The starting design is a 113-residue nanobody that sits against the strands of its target, an ACT domain-containing protein. All structures here are computed, and every effect on binding comes from a calculation rather than an experiment.

Target sequence: MKLKQISVFLENRKGRLKNAIHALSEAGINIRALSIADTSEFGILRMIVSDPELARRALEERNFVVRVNDVIAVEVPDEPGGLDGILGVLTDHDINVEYIYAFVEKKGEKAVVVIRTEDVDEGIRALEDAGIPVLSSDDILIL

Starting binder: QVQLVESGGGLVQPGRSLRLSCAASGYISDDDIIAWYRQAPGKQRELVASIFVEEAITYADSVKGRFTISRDNGKNTVYLQMNSLKPEDTAVYYCNVQTKGYWGQGTQVTVSS

The predicted pose of the binder on its target:
Amino acid sequence: MKLKQISVFLENRKGRLKNAIHALSEAGINIRALSIADTSEFGILRMIVSDPELARRALEERNFVVRVNDVIAVEVPDEPGGLDGILGVLTDHDINVEYIYAFVEKKGEKAVVVIRTEDVDEGIRALEDAGIPVLSSDDILIL
Amino acid sequence: QVQLVESGGGLVQPGRSLRLSCAASGYISDDDIIAWYRQAPGKQRELVASIFVEEAITYADSVKGRFTISRDNGKNTVYLQMNSLKPEDTAVYYCNVQTKGYWGQGTQVTVSS
């Protein structure tokens, strides 16, 4: 099953980032991974959270503009070339990677990364065909 | 690699309208911020409008009420509807995917009597 990402528009990145994080804290939501895609004028805060639907509602109640996106979570071997191998599988299947970011914590000895591909279903299929496990939302809960 | 191609520019008289289009050669994510910039001769490039979603649109003060930005994700296209054009709107207009730093080549808009 595809993992859900929360994307938050930050029209004034200063102060609004803190407010968005605070809203999640008040709702009891853990942030598992985050990344900011920012420009000189605006930003997009991308997150994996413990409860995406609750997070969306909590942020919208504070007048944040929010999107929910499908992304892929994979374990990456904690060794040289681990991520390169995973990206190689996607490249060999002509699957474009839009962005990548890391989880705050490892799953045991392996890192976990979020990958956004142009076609998420094809990305998952390619990784699974290559024997690379794709993590589910349930897998993320036990981190 | 995504290429952005602007179109719809031209020479028009003051008070008239133009609609600019920005076509992307590849996928533009629905969580990207897309913008129109313009650059008049001898001036720095300035933001005209940006869009994340319909609920998150920004306009420069000089164009508010006259210009409308929209996007059609199904067509990988962003539009700028420019109404009530003024001579000071004369510039090269650039499309930009702000979150990825992709730029188009620009389209010239000239507003002159």
């Amino acid at each position: 099953m595809k993992l859900k990402q929360i994307s938050v528009f930050l029209e004034n990145r200063k102060g609004r980032l803190k407010n968005a994080i605070h809203a999640l804290s008040e709702a009891g939501i853990n942030i598992r991974a985050l990344s900011i895609a920012d420009t000189s004028e605006f930003g997009i805060l991308r997150m994996i959270v413990s409860d995406p639907e609750l997070a969306r509602r909590a942020l919208e109640e504070r007048n944040f503009v929010v999107r929910v996106n499908d992304v892929i979570a994979v374990e990456v071997p904690d060794e040289p070339g681990g991520l390169d191998g995973i990206l190689g599988v996607l490249t060999d299947h002509d699957i474009n990677v839009e962005y990548i970011y890391a989880f705050v914590e490892k799953k045991g000895e392996k890192a976990v990364v979020v990958i956004r591909t142009e076609d998420v279903d094809e990305g998952i299929r390619a990784l699974e065909d290559a024997g690379i496990p794709v993590l589910s939302s349930d897998d993320i809960l036990i981190l | 690699q995504v290429q952005l191609v602007e179109s719809g520019g031209g020479l028009v008289q003051p008070g008239r309208s133009l609609r600019l289009s920005c076509a992307a050669s590849g996928y533009i994510s629905d969580d990207d911020i897309i913008a129109w910039y313009r650059q008049a001769p001898g001036k720095q490039r300035e933001l005209v409008a940006s869009i994340f979603v319909e609920e998150a649109i920004t306009y420069a003060d000089s164009v508010k009420g006259r210009f409308t930005i929209s996007r059609d994700n199904g067509k990988n296209t962003v539009y700028l509807q420019m109404n009530s054009l003024k001579p000071e709107d004369t510039a090269v207009y650039y499309c930009n995917v702000q979150t990825k730093g992709y730029w188009g080549q620009g389209t010239q808009v000239t507003v002159s009597s």

Residues are numbered sequentially along each chain, not by an antibody scheme. In the binder's CDR1 loop, Asp31 forms a salt bridge with target Arg46, and Tyr27 hydrogen-bonds to target Arg116. Binder Ile33 and Phe52 share a hydrophobic patch around target Phe9 and Ile44, while Lys100 in CDR3 pairs with target Glu98. Each trial mutates the parent sequence, meaning the best binder so far.

## Trial 1: positions 33 and 52

Q: Would valine in place of Ile33, with tyrosine in place of Phe52, tighten or loosen the predicted grip on the target?

A: Neither, likely. The shorter Val33 keeps target Phe42 and Ile44 but loses Phe9, and Tyr52 keeps most of the old ring's contacts but loses target Val65. The patch seems to tolerate this conservative pair, which is not carried forward.

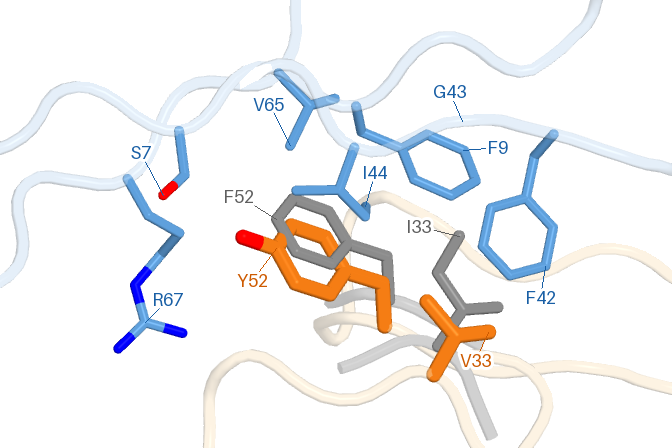
Tyrosine in place of Phe52 and valine in place of Ile33 near target Phe9, Phe42 and Ile44, with old side chains gray, new ones orange and target residues blue. Only one of the repeated predictions is pictured each time, with dashes for its possible hydrogen bonds; some don't hold up in repeat predictions, and the text doesn't count them.

## Trial 2: positions 29 and 50

Q: Does valine in place of Ser29, with aspartate in place of Ser50, strengthen binding?

A: No, predicted binding gets weaker. The serines only graze target Arg116 and Phe42, respectively. The variant cannot be placed reliably on the target, so contacts offer no explanation. The parent sequence stays.

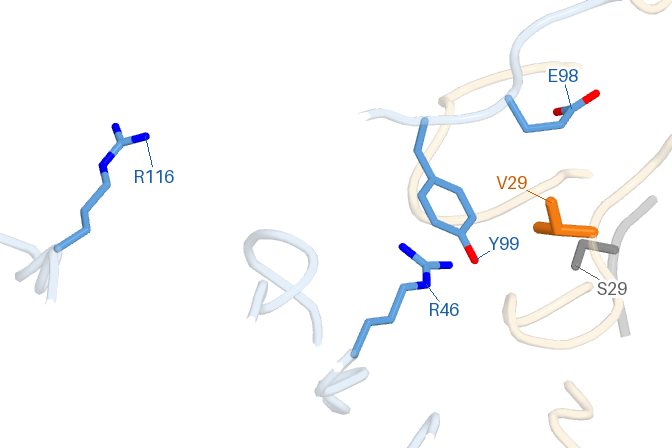
Valine in place of Ser29, near target Glu98 and Arg116.

## Trial 3: position 98

Q: With glycine in place of Gln98, does the binder hold more tightly than the parent sequence?

A: Yes, it is predicted to bind more tightly. Glutamine rests against target Thr39 and Phe42, which glycine hardly reaches. Elsewhere, binder Asp31 gains a backbone hydrogen bond to target Arg46, and binder Asp32 is no longer close to the like charge of target Glu98. Removing bulk may let the loops settle better. Gly98 is kept.

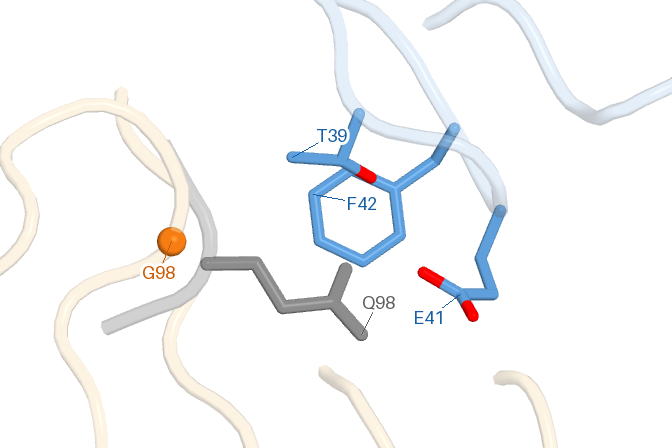
Glycine in place of Gln98, near target Thr39, Glu41 and Phe42.

## Trial 4: position 29

Q: Does tyrosine in place of Ser29 favour binding or disfavour it?

A: Neither, the prediction suggests. Where serine makes only glancing contact, tyrosine lies against target Glu98, Arg116, Thr117 and Glu118, hydrogen-bonding to the backbone of the last. However, binder Tyr27 loses its hold on target Glu98 and Arg116, and the charge repulsion at binder Asp32 returns, perhaps cancelling the benefit. Serine stays.

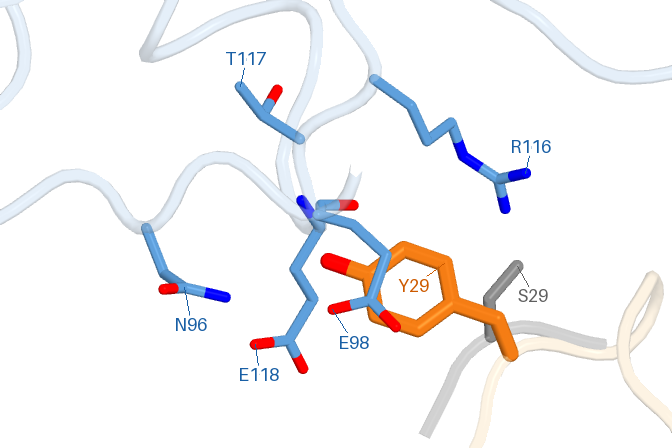
Tyrosine in place of Ser29, near target Glu98, Arg116 and Glu118.

## Trial 5: position 99

Q: Is isoleucine in place of Thr99 a gain, a loss or neutral for binding?

A: Neutral, as modelled. This CDR3 residue extends its contact from target Ala37 to Asp38 and Phe42. In a possible trade-off, binder Asp31 loses hydrogen bonds to target Gln5 and Arg46. The mutation is set aside.

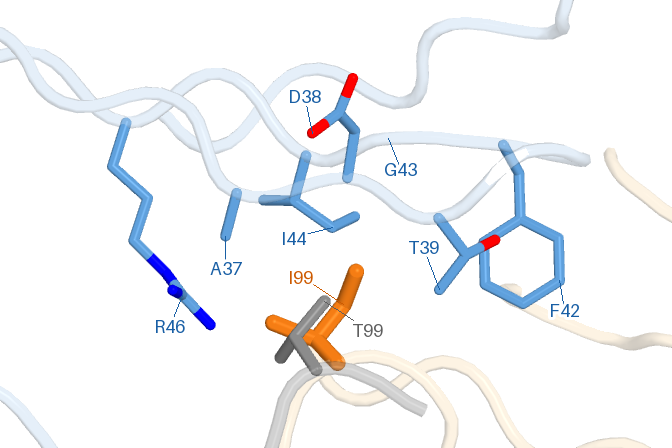
Isoleucine in place of Thr99, near target Ala37, Asp38 and Phe42.

## Trial 6: positions 27 and 98

Q: Would leucine in place of Tyr27, with glutamate in place of Gly98, tighten or loosen the grip?

A: Loosen it, by prediction. Leucine cannot supply tyrosine's hydrogen bond to target Arg116, and glutamate restores bulk near target Phe42. Either could matter, but there is no dependable model of this complex to check. Neither mutation is kept.

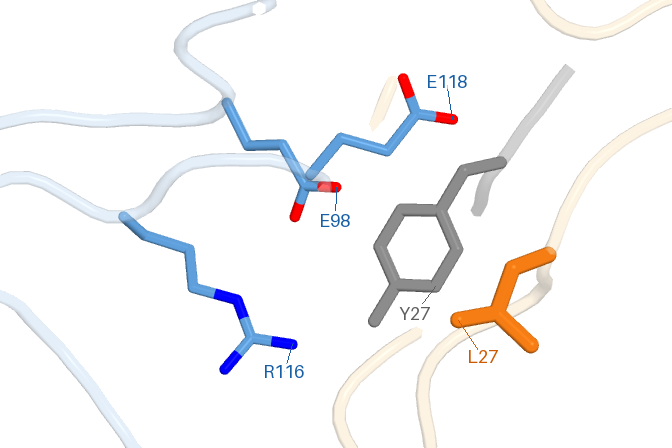
Leucine in place of Tyr27, near target Glu98, Arg116 and Glu118.

## Trial 7: positions 28, 29 and 100

Q: Does a variant with leucine in place of Ile28, tyrosine in place of Ser29 and arginine in place of Lys100 bind more tightly than the parent sequence?

A: Yes, computed binding is tighter. Position 28 has no lasting target contact before or after, Tyr29 again reaches the backbone of target Glu118, and Arg100 preserves the salt bridge with target Glu98. Binder Asp31 also gains a salt bridge with target Arg116. Tyr29 alone is neutral, so the credit stays with the group, and all three are carried forward.

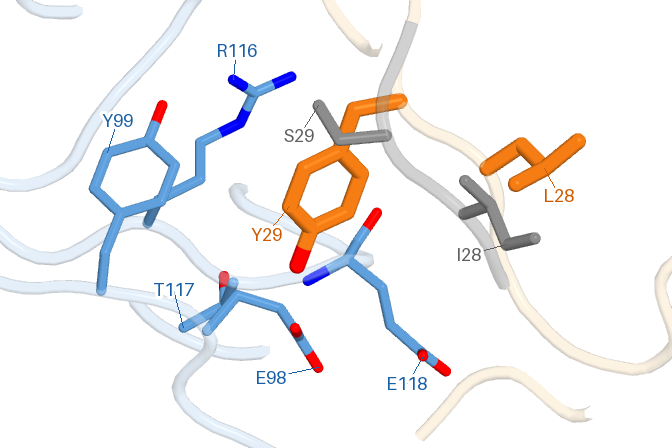
Tyrosine in place of Ser29 and leucine in place of Ile28, near target Glu98, Arg116 and Glu118.

## Trial 8: positions 50 and 99

Q: Does proline in place of Ser50, with isoleucine in place of Thr99, favour binding or disfavour it?

A: Favours it, in the model. Position 50, in CDR2, switches from target Phe42 to Phe9. Ile99 gives up threonine's hydrogen bond to target Arg46 but adds contact with Asp38 and Phe42. Nonpolar side chains plausibly suit this aromatic surface, though neither mutation is tested alone on this parent sequence. Both are kept.

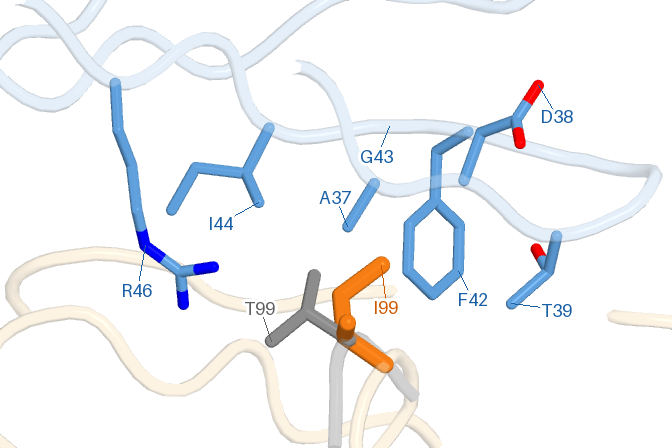
Isoleucine in place of Thr99, near target Asp38, Phe42 and Arg46.

## Trial 9: positions 27, 50 and 98

Q: Taken together, are arginine in place of Tyr27, serine in place of Pro50 and leucine in place of Gly98 a gain, a loss or neutral?

A: A large predicted loss. Arg27 retains tyrosine's contacts with target Glu118, Ser50 moves from target Phe9 to Phe42, and Leu98 also meets that Phe42. Binder Asp30 loses a salt bridge with target Arg116. Renewed bulk at binder position 98 is one suspect, but the effects cannot be separated. All three are dropped.

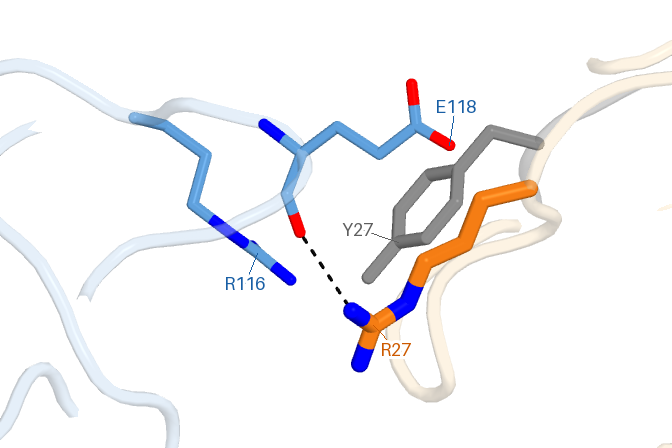
Arginine in place of Tyr27, near target Arg116 and Glu118.

## Trial 10: position 53

Q: Is glycine in place of Val53 a gain, a loss or neutral for binding?

A: A predicted gain. Valine leans on target Arg67, and glycine largely vacates that spot. Binder Asp30 now makes a backbone hydrogen bond to the arginine, while binder Asp31 settles against target Ser7 and Arg67, giving up polar links to Gln5, Arg46 and Tyr99. Trimming CDR2 seems to give CDR1 access to the arginine. Gly53 joins the parent sequence.

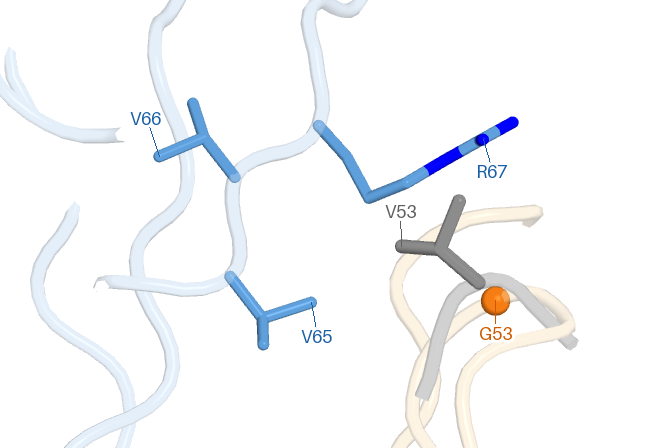
Glycine in place of Val53, near target Val65, Val66 and Arg67.

## Trial 11: positions 55 and 57

Q: Would tryptophan in place of Glu55, with tyrosine in place of Ile57, tighten or loosen the grip?

A: Loosen it, the calculation says. Both positions still touch target Val65, and Tyr57 even adds hydrogen bonds to target Glu11 and Arg16. Binder Phe52 loses contact with target Val8, but the contacts do not clearly explain the decline. The parent sequence stands.

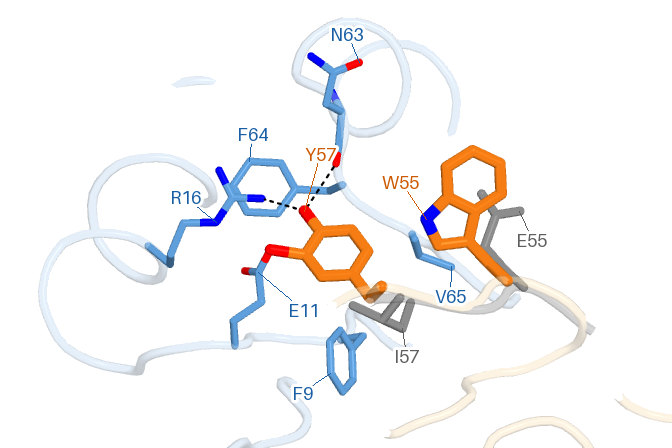
Tyrosine in place of Ile57 and tryptophan in place of Glu55, near target Glu11, Arg16 and Val65.

## Trial 12: positions 27, 29 and 31

Q: Do phenylalanine in place of Tyr27, valine in place of Tyr29 and asparagine in place of Asp31 strengthen binding?

A: No, modelled binding gets far weaker. The tyrosines' hydrogen bonds to the backbone of target Glu118 vanish, and Val29 finds no stable partner. Asn31 hydrogen-bonds to target Arg116 but, being uncharged, cannot keep the salt bridge. CDR1 appears to lose several anchors at once, and the variant is discarded.

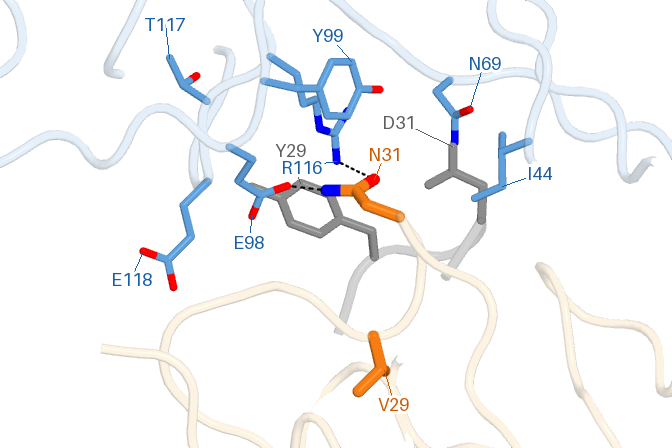
Asparagine in place of Asp31 and valine in place of Tyr29, near target Glu98, Arg116 and Glu118.

## Trial 13: positions 29 and 33

Q: With isoleucine in place of Tyr29 and valine in place of Ile33, does the binder hold more tightly than the parent sequence?

A: No; binding is expected to be much weaker. Ile29 touches target Glu98, Tyr99 and Arg116 but misses Thr117 and Glu118. Val33 keeps target Phe9 and Phe42 and adds Ile44. The missing tyrosine is the likelier cause, although it is not isolated here. Neither mutation is kept.

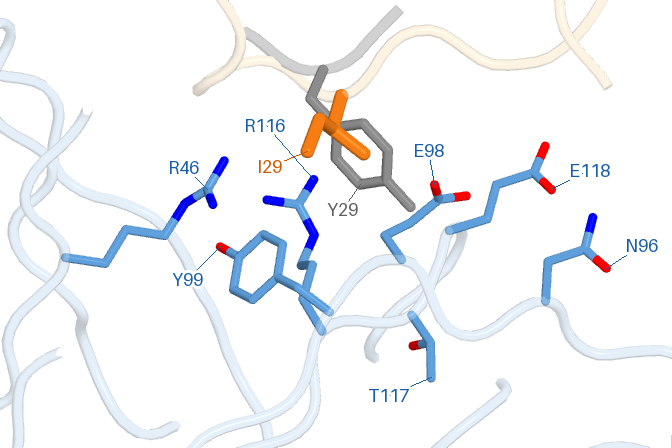
Isoleucine in place of Tyr29, near target Glu98, Tyr99 and Arg116.

## Trial 14: position 31

Q: Does glycine in place of Asp31 favour binding or disfavour it?

A: Strongly disfavours it, as computed. Aspartate hydrogen-bonds to target Ser7, pairs with Arg116 and fits against Ile44, Arg67 and Asn69. Glycine merely brushes target Ile44 and Asn69. This single mutation shows that the side chain matters, probably because a short acid suits a polar site flanked by arginines. Asp31 stays.

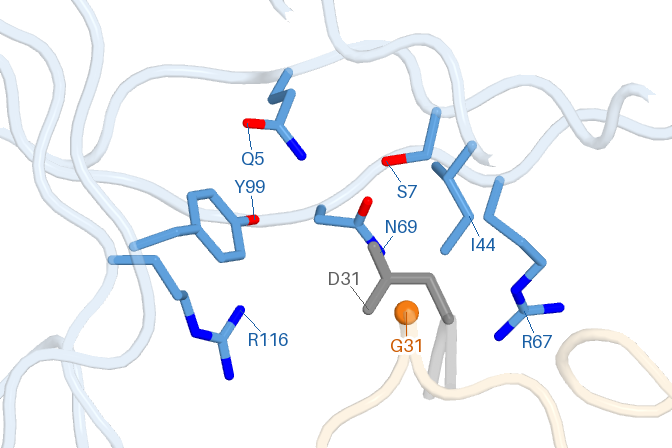
Glycine in place of Asp31, near target Ser7, Arg67 and Arg116.

## Trial 15: position 98

Q: Is glutamate in place of Gly98 a gain, a loss or neutral for binding?

A: A predicted loss. Glutamate makes fuller contact with target Phe42 than glycine does, but binder Asp30 and the framework's Tyr37 lose hydrogen bonds to target Arg67 and Glu41, respectively. A larger side chain here may shift how the binder sits, which also fits the glutamine and leucine results. Gly98 stays.

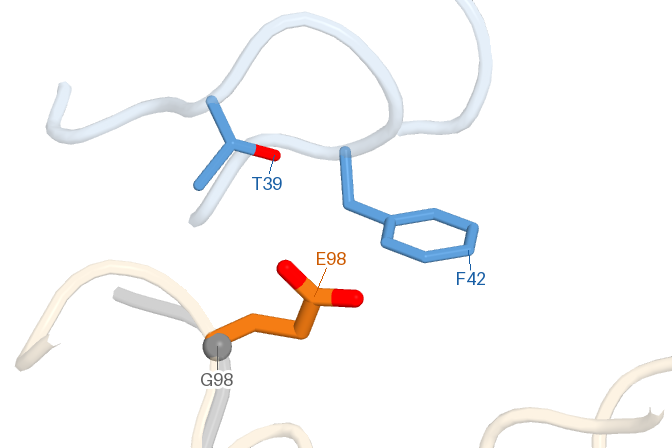
Glutamate in place of Gly98, near target Thr39 and Phe42.

## Trial 16: positions 29 and 52

Q: Would glycine in place of Tyr29, with tryptophan in place of Phe52, tighten or loosen the grip?

A: Loosen it greatly, by prediction. Gly29 abandons target Arg116, Thr117 and Glu118 and only skims Glu98. Trp52 keeps most of phenylalanine's contacts and adds a backbone hydrogen bond to target Arg67, while binder Asp30 loses its links to that arginine. Both mutations may contribute, and neither is kept.

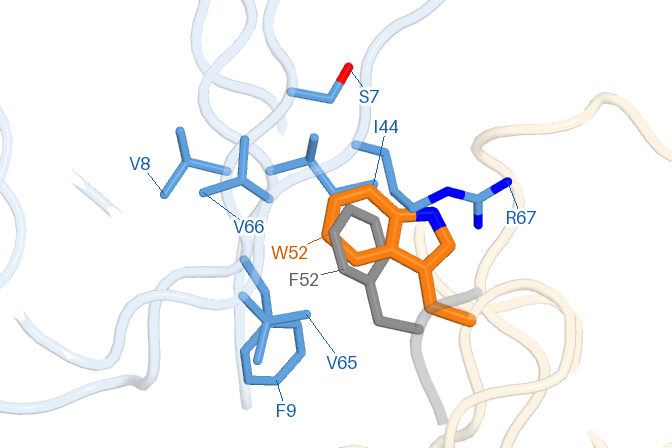
Tryptophan in place of Phe52, near target Phe9, Ile44 and Arg67.

## What the target wants from a binder

The best design is the one from trial 10, predicted to bind far better than the start, with a confidently modelled interface. Its new residues are Leu28, Tyr29, Pro50, Gly53, Gly98, Ile99 and Arg100.

Final binder: QVQLVESGGGLVQPGRSLRLSCAASGYLYDDDIIAWYRQAPGKQRELVAPIFGEEAITYADSVKGRFTISRDNGKNTVYLQMNSLKPEDTAVYYCNVGIRGYWGQGTQVTVSS

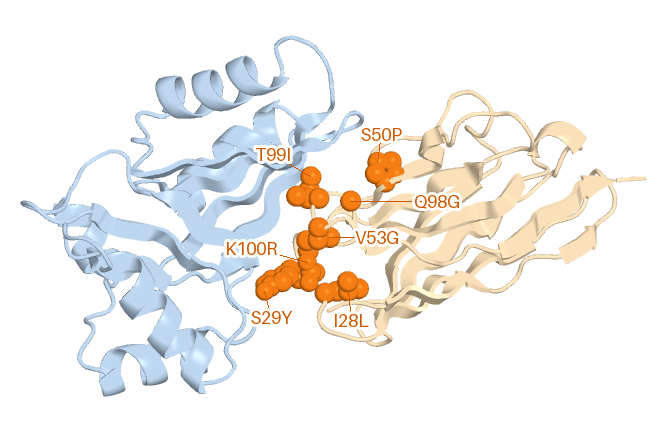
The final complex, with the target pale blue, the binder pale orange and side chains that differ from the start as orange spheres.

The predictions favour a CDR1 built on acids and tyrosines. Binder Asp30 and Asp31 meet target Arg67 and Arg116, with the most direct evidence for Asp31, and binder Tyr27 and Tyr29 reach the backbone of target Glu118. Over target Phe9, Phe42, Ile44 and Val65, the favoured binder lays an aromatic Phe52 and the nonpolar Ile33, Pro50, Ile57 and Ile99. A positive side chain at binder position 100 pairs with target Glu98.

The predictions also favour glycine at binder positions 53 and 98, apparently because it leaves room for other contacts. They argue against restoring bulk there, removing Asp31, or pairing large aromatics at binder positions 55 and 57. Shrinking Tyr29 in the final design also looks costly, though it is only tried alongside other mutations.